# Fitting a nanobody to a CdiI immunity protein

A proline sits in a strand of this target, a rigid ring in the middle of an otherwise extended stretch of chain. Beside it lie helices offering alanines, branched side chains and phenylalanines. This largely hydrophobic site belongs to a CdiI immunity protein domain-containing protein from Roseimicrobium gellanilyticum, and the binder is a 117-residue nanobody.

Target sequence: MPRNMLTFRKDRWQGNGWPSIDIDPAEARYFPRLLAHLIATYGAAPTSVVETLDGYIADLTLLGTEVQVLLDTWTFSFAMPDESVRDRLLAELEQLPAEYFEDAASFSSDCFEAKFRRLAD

Starting nanobody: QVQLQESGGGLVQPGGSLRLSCAASGSDLSNTLMGWYRQAPGKQREPVAISISESDTVYAEPVKGRFTISRDNAQNKVYLQMNSLKPEDTAVYYCWLIDFELGVVSWGQGTQVTVSS

Modelled complex:
Amino acid sequence: MPRNMLTFRKDRWQGNGWPSIDIDPAEARYFPRLLAHLIATYGAAPTSVVETLDGYIADLTLLGTEVQVLLDTWTFSFAMPDESVRDRLLAELEQLPAEYFEDAASFSSDCFEAKFRRLAD
Amino acid sequence: QVQLQESGGGLVQPGGSLRLSCAASGSDLSNTLMGWYRQAPGKQREPVAISISESDTVYAEPVKGRFTISRDNAQNKVYLQMNSLKPEDTAVYYCWLIDFELGVVSWGQGTQVTVSS
């Protein structure tokens, strides 16, 4: 079976103007893996998580800046005010092995997908 | 509400081992991302290990191959097995979690690990 591979794009959130990294596909199973990667690799410190109608917003600090990670039905993206930190993170994400995030297997995939299926109903 | 209590710290010689425990209350660990941070004297807090599930884990580079995180969701506990300890592992070790069902981020109070001859 072909595996999905995440792609990362440079963008900017329209609401607050923050430089962002947009992620495709927007699948819930990757959300905890991205958080874990940011925490383990960059020393990101989680500060809050907020449940929204169809997803989550997680706040972290890393590399001296605040970062928000957004997941909803249509969007998977994270943003920060510091454009140079955004550019560094994007470049480093693009150098990861193609399958790096595909081992987000049992718990996080099942738990988040079940929740989002309920919200989509 | 969610409370985390670390235990298992202490004084150990270089090359020795310690096992840290973190007991959670008020949270169902089956829906959590959890892990350990440490803070050495005069340094910034840094990540150690993360448990995404009972089988899915991520480690910081300085501890790969020496430390093992594990969790027991039935007992609501997470563990950090620390082997081949070095003086630079001396720090206060903090348990933390993100409970996605409750929408809570929580930190423990810390347990001291000292690696010295």

Residues are numbered sequentially along each chain, not by an antibody scheme. Every structure and every effect on binding here comes from computation, not experiment.

At the start, the nanobody's L33 in CDR1 and I50 and I52 in CDR2 lie along the target helix bearing L35, A36, I39 and A40. CDR3 covers the target strand from P46 to V49 and extends F100 toward target F31 and F112. Each candidate is built on the current lead and compared with it. Mutations are always in the nanobody.

Candidate 1. The predicted binding outcome for L33M is a gain. This CDR1 side chain rests against target L35 and A36 both before and after, while the nanobody's V58 loses target A40. Flexible methionine may settle against the helix more comfortably than leucine, but the contacts alone don't explain the gain. This becomes the current lead.

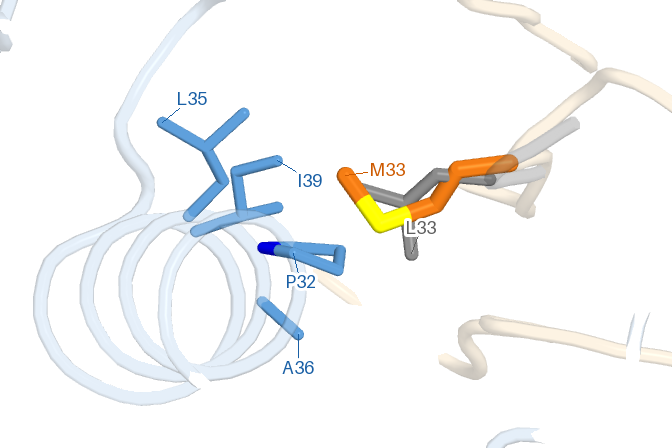
L33M near target P32, L35, A36 and I39, with the old side chain gray, the new one orange and the target's residues blue. Dashes in these pictures mark polar contacts in a single prediction; the text follows the consensus of the predictions, so the two can differ.

Candidate 2. Here is the call for M33L, I52T and S53A: predicted binding is down. Leucine keeps target L35 and A36, but threonine gives up I52's contacts with target R33, A36 and F107, and position 53 loses its faint touch. The nanobody shifts, and its Y37 loses a hydrogen bond to the backbone of target G43. Stripping hydrophobic surface from CDR2 plausibly hurts, as may undoing the earlier gain.

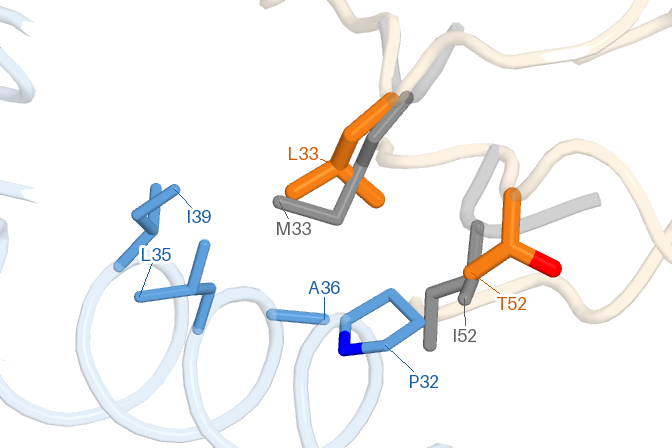
M33L and I52T near target P32, L35, A36 and I39, with the old binder laid onto the new pose.

Candidate 3. In the modelled complex, the M33F, S55D and G103T variant is affinity-neutral. F33 adds target P32, T103 in CDR3 reaches target E51, and D55 in CDR2 makes no lasting contact. The framework's W107 gains a hydrogen bond to target P46's backbone, but the nanobody's P47 and I50 lose helix contacts. Gains and losses may cancel, and the lead stays.

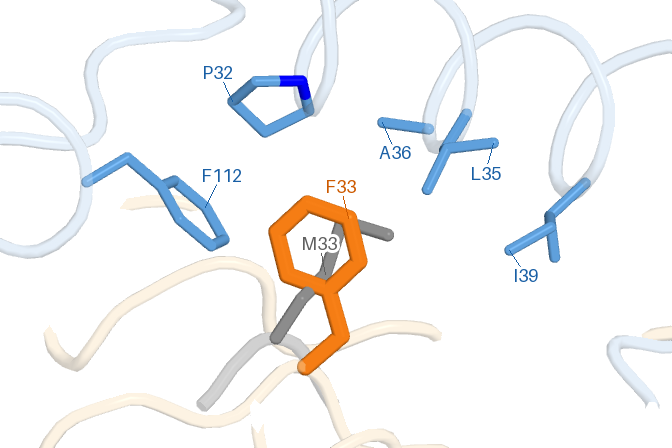
M33F beside target P32, L35, A36, I39 and F112.

Candidate 4. For M33F alone, the computed outcome is a loss. The ring picks up target P32 and F112 but leaves target A36, as does the nanobody's I50, and Y37's bond to target G43 goes too. With these neighbors, the rigid ring seems to disturb more than it adds.

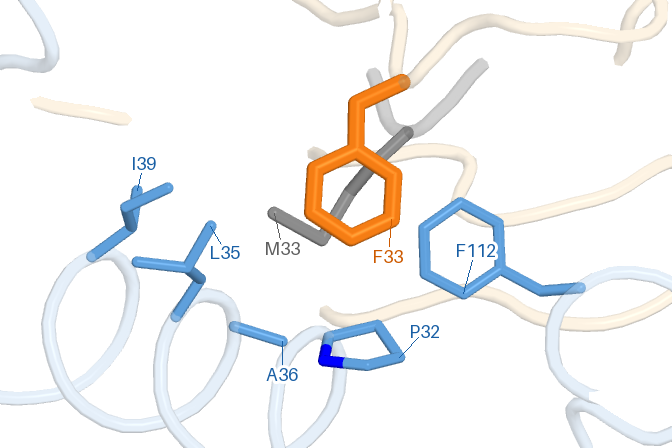
M33F among target P32, L35, A36, I39 and F112.

Candidate 5. The call for I98L is that predicted binding is down. Isoleucine at this CDR3 position spans target P46 and V49, whereas leucine keeps only V49, and Y37 again loses its bond to target G43. The two side chains are the same size, so the position of the branch probably matters.

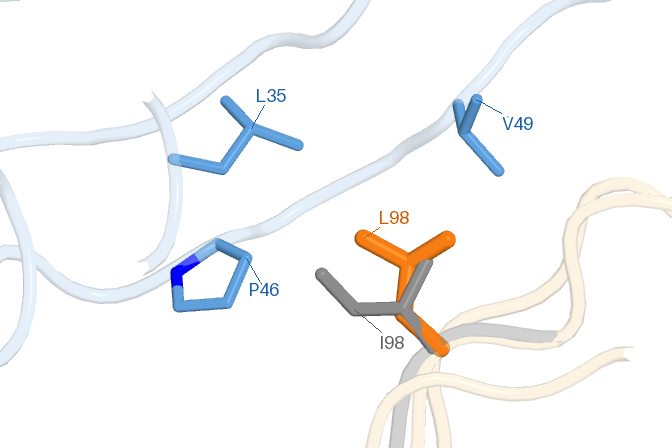
I98L next to target L35, P46 and V49.

Candidate 6. The S30K, S55F and I98T variant is predicted to reduce affinity sharply. K30 in CDR1 stays clear of the target, F55 finds target S109, and T98 holds target V49 but drops P46. The nanobody moves, losing the Y37 bond to target G43 and P47's contact with target A40. A smaller, polar residue at 98 may suit this greasy spot poorly, though it cannot be blamed alone.

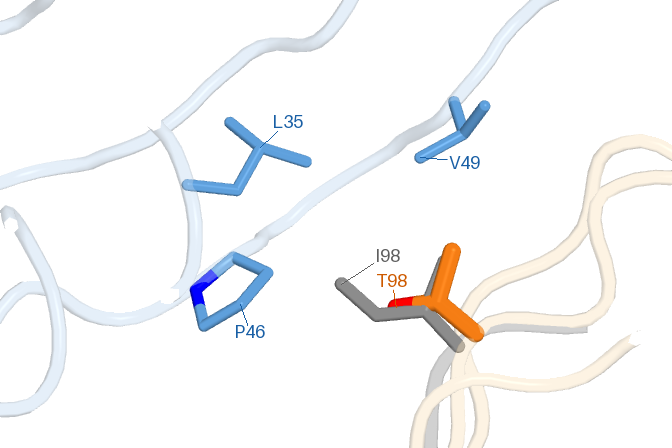
I98T next to target L35, P46 and V49.

Candidate 7. The predicted outcome for S55Q is a wash. Serine grazes target S108, and glutamine grazes target S106 as well. The position appears to lie on the rim, where a longer polar side chain changes little. The lead stays.

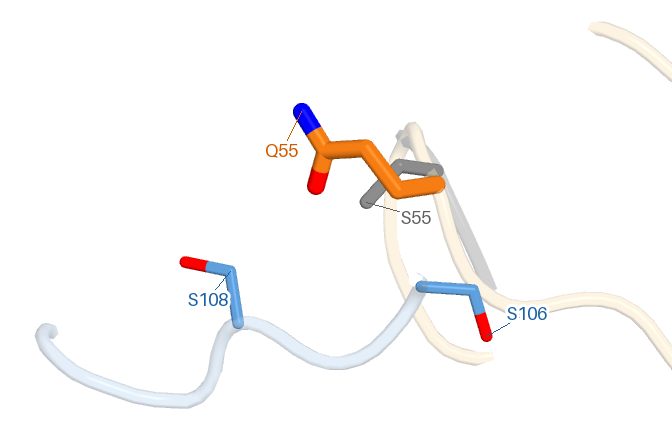
S55Q near target S106 and S108.

Candidate 8. Here is the call for F100V: computed binding is down. Phenylalanine touches target F31, L35, V49, Y56 and F112. Valine loses the first two, and Y37's bond to target G43 disappears. The small side chain probably cannot fill this hydrophobic pocket.

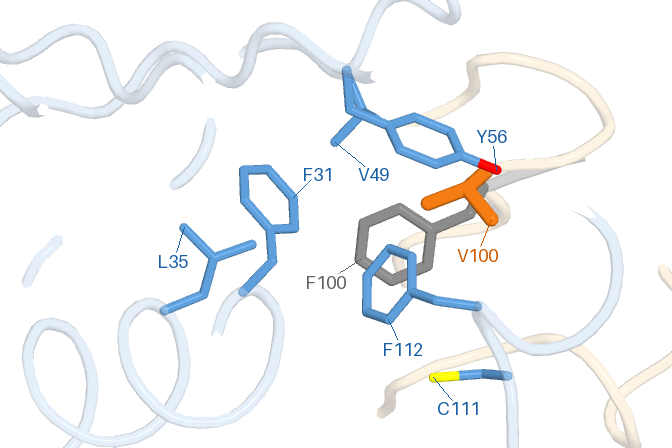
F100V among target F31, L35, V49, Y56, C111 and F112.

Candidate 9. The I52V, F100I and V105K variant is strongly affinity-reducing in the prediction. No reliable placement emerges, so the new contacts are unknown. The mutations shrink two hydrophobic side chains and put a charge where V105 lay along target P46, T47 and S48. Any of these could contribute.

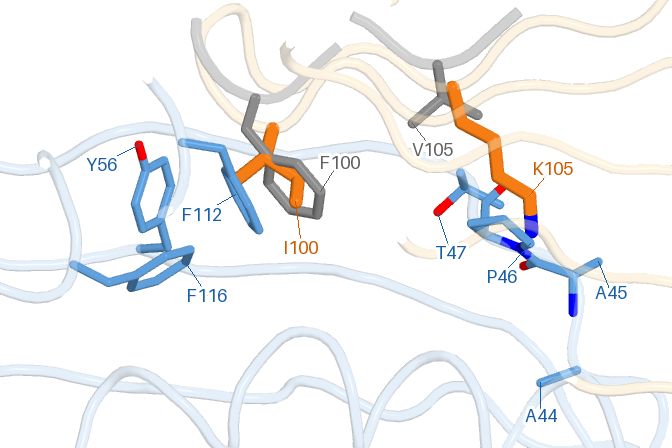
F100I and V105K laid onto the earlier design's pose, near target A44 to T47, Y56, F112 and F116.

Candidate 10. The modelled outcome for W96M, F100W and V104Y is a loss. M96 trades target I39 for P46, and Y104 only skims target V49, as valine did. W100 gains target P32 and a hydrogen bond from its backbone to target Y56, but leaves F31 and V49. The nanobody's I50 also loses target A36 and A40. A larger ring at 100 may not fit the same space, though all three mutations could matter.

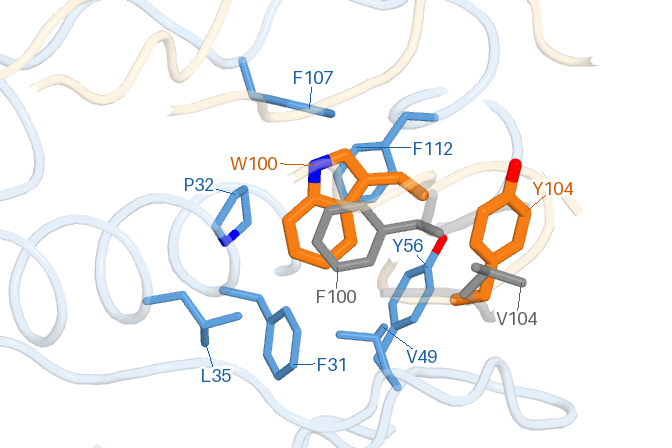
F100W and V104Y with target F31, P32, L35, V49, Y56, F107 and F112.

Candidate 11. For D99M, F100V and E101Q, the call is that predicted binding is down. M99 makes no lasting contact, Q101 only brushes target E51 and Y56, and V100 loses target L35 and F112. The nanobody repositions, bringing V58 to target F107, S108 and F112 while P47 and I50 lose helix contacts. Nothing here appears to make up for the missing ring.

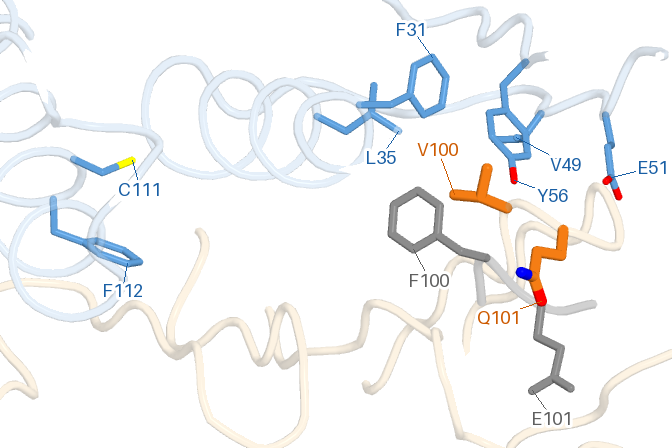
F100V and E101Q with target F31, L35, V49, E51, Y56, C111 and F112.

Candidate 12. S30T is predicted to be affinity-neutral. Serine has no lasting contact, and threonine just reaches target S108, while F100 adds target P32. An extra methyl group at the edge seems to count for little, and it is not kept.

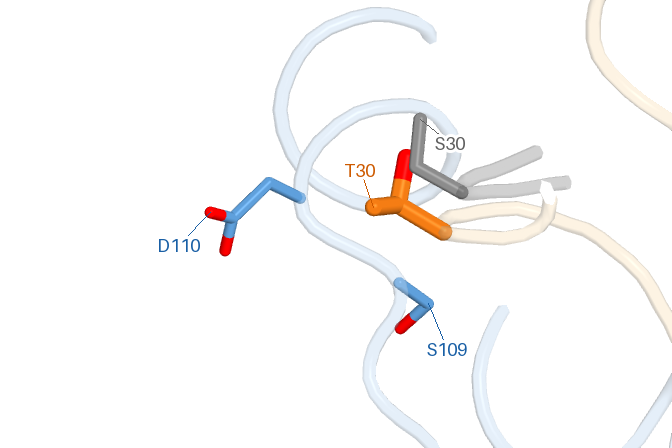
S30T near target S109 and D110.

Candidate 13. The computed outcome for G103P is a gain. Glycine hardly meets target V49, whereas proline lies against target V49, V50 and E51. The nanobody's V105 adds target V49, F100's backbone hydrogen-bonds to target Y56, and W107 bonds to target P46's backbone. Proline likely supplies nonpolar surface while stiffening CDR3 in a shape that suits the strand. This becomes the current lead.

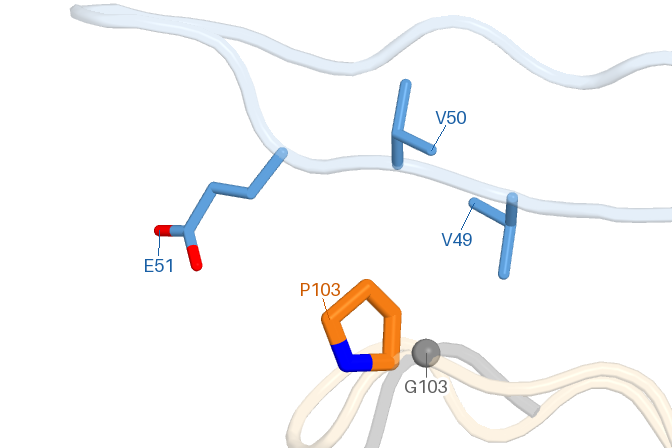
G103P beside target V49, V50 and E51.

Candidate 14. Here is the call for I50R, S53F and D56A: predicted binding is far down. The variant has no dependable pose to inspect. In the lead, I50 covers target A36, I39 and A40, S53 meets target F107, and D56 forms a salt bridge with target R33. Putting a charge against a nonpolar helix and deleting the salt bridge are both plausible causes.

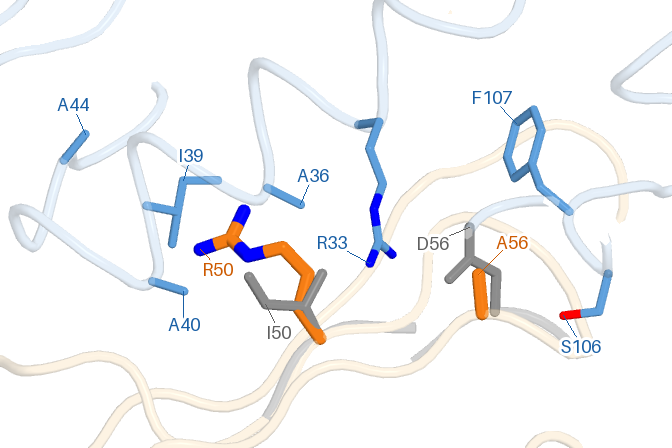
I50R and D56A laid onto the earlier design's pose, near target R33, A36, I39, A40, A44, S106 and F107.

Candidate 15. The M33F, I52F and V58Y variant is strongly affinity-enhancing in the model. F33 exchanges target L35 for F112, keeping P32 and A36. F52 leaves target P32 and F107 to cover A36 and I39, and Y58 firms up a marginal contact with target A40. The nanobody's W96 gains a hydrogen bond to target P46's backbone. Y37 moves onto target A44 and A45 and loses its G43 bond, so that bond is evidently dispensable.

The helix's small alanines probably leave room for broad rings. Since M33F alone was a predicted loss on an earlier lead, its value may depend on its company, and no single mutation can take the credit. All three carry forward in the new lead.

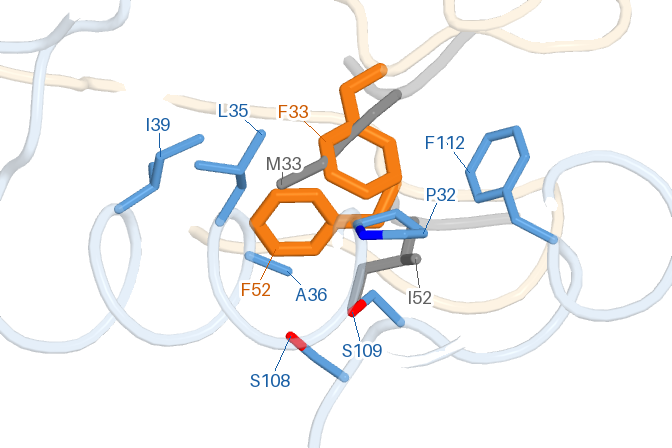
M33F and I52F with target P32, L35, A36, I39, S108, S109 and F112.

Candidate 16. The predicted outcome for S53P, I98L and F100M is a large loss. P53 reaches target F107, and L98 keeps target V49. M100 retains target F31 and L35 and swaps P32 and F116 for V49, Y56 and F112, while F33 loses target P32. With so many contacts remaining, the size of the drop is unexplained, though proline could distort CDR2.

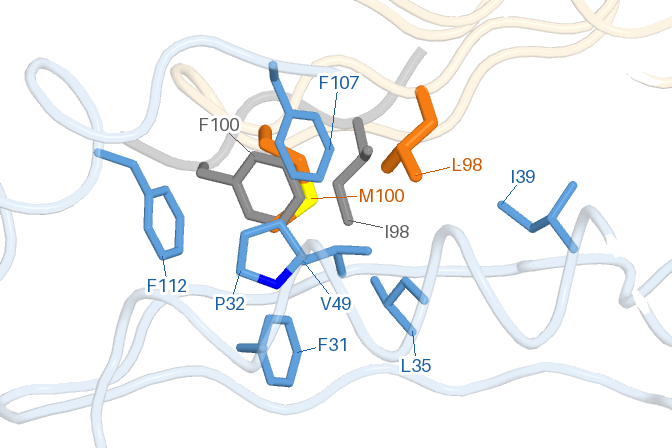
F100M and I98L with target F31, P32, L35, I39, V49, F107 and F112.

Candidate 17. The call for F52M, S53F and I98W is that computed binding is down. M52 loses target I39, F53 gains target P32, F107 and S108, and W98 spreads from target V49 to F31, L35, P46 and A58. The nanobody shifts, however, costing W96 its bond to target P46, F33 its contact with target F112, and F100 its contact with target F116. The added bulk may displace a better arrangement.

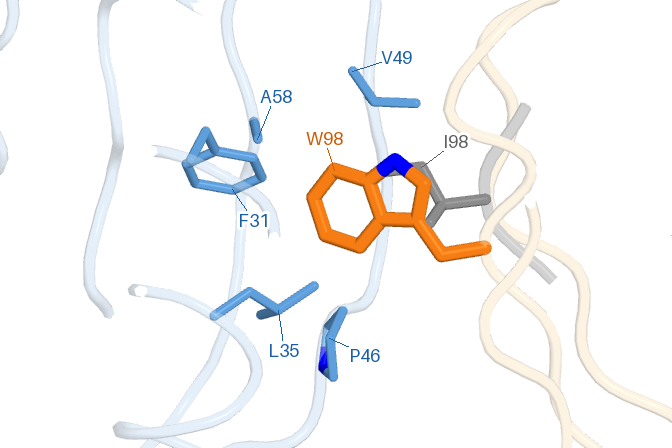
I98W among target F31, L35, P46, V49 and A58.

Candidate 18. N31D is an affinity-neutral change in the prediction. Asparagine at this CDR1 position grazes target F112, while aspartate sits against both C111 and F112 without forming a salt bridge. The nanobody's F33 loses target F112, so one contact may simply replace another. The lead stays.

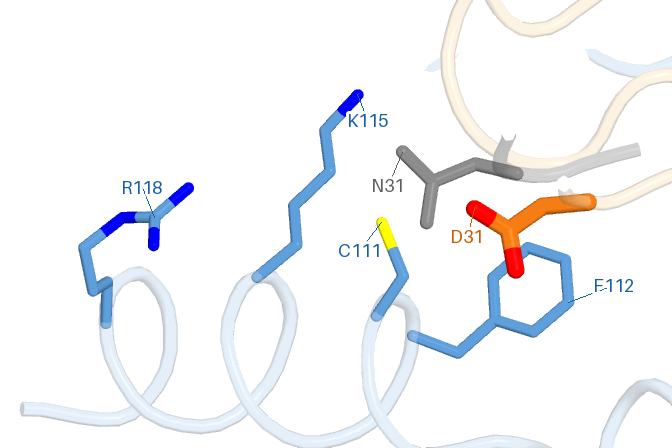
N31D near target C111, F112, K115 and R118.

Candidate 19. The modelled outcome for F100Y, E101R and V104I is a large loss. Y100 keeps target P32 and gains F112 and a backbone bond to Y56, but abandons F31, L35 and F116. R101 meets target C111 and hydrogen-bonds through its backbone to target K115, while I104 still only skims target V49. Tyrosine's hydroxyl may be unwelcome in the pocket, and the charge reversal at 101 could also contribute.

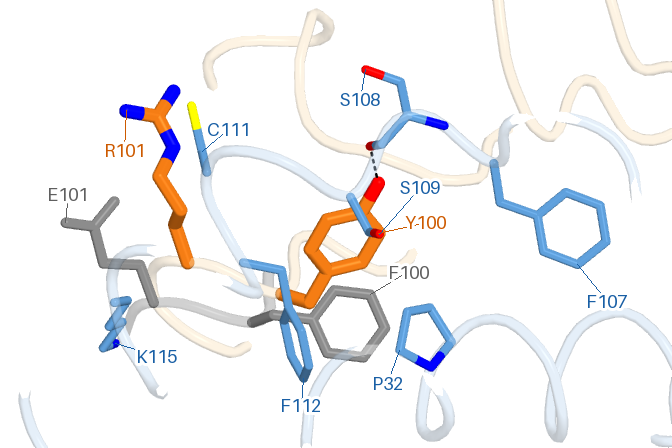
F100Y and E101R with target P32, F107, S108, S109, C111, F112 and K115.

The best design overall is candidate 15, which carries L33F, I52F, V58Y and G103P relative to the start. It is predicted to bind far better than the starting nanobody, with a confidently modelled interface.

Final nanobody: QVQLQESGGGLVQPGGSLRLSCAASGSDLSNTFMGWYRQAPGKQREPVAISFSESDTYYAEPVKGRFTISRDNAQNKVYLQMNSLKPEDTAVYYCWLIDFELPVVSWGQGTQVTVSS

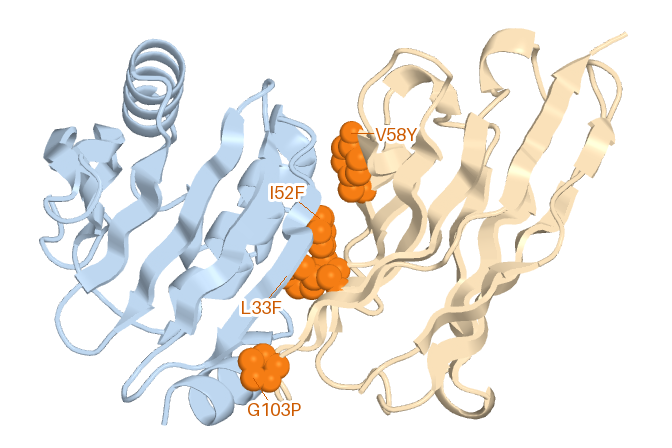
The whole final complex, with the target pale blue, the binder pale orange and the side chains that differ from the start as orange spheres.

So what does this target want? Along its helix from P32 to A40, the predictions favor aromatic side chains at nanobody positions 33, 52 and 58, introduced together. Along its strand from A45 to E51, they favor a proline at 103, flanked by the nanobody's original I98 and V105, with W96 and W107 hydrogen-bonding to the backbone of target P46. The framework's Y37 and P47 cover the turn between helix and strand.

For the pocket formed by target F31, P32, L35 and F116, the predictions favor phenylalanine at 100. Every candidate that replaces it fares worse, as does every one that replaces I98, although only F100V and I98L are tested alone. They also argue against combinations that shrink these hydrophobic side chains or put charges at 50 or 105. Modest polar swaps at 30, 31 and 55 make little predicted difference, and extra contacts are a poor bargain when they come with a shift that breaks existing ones.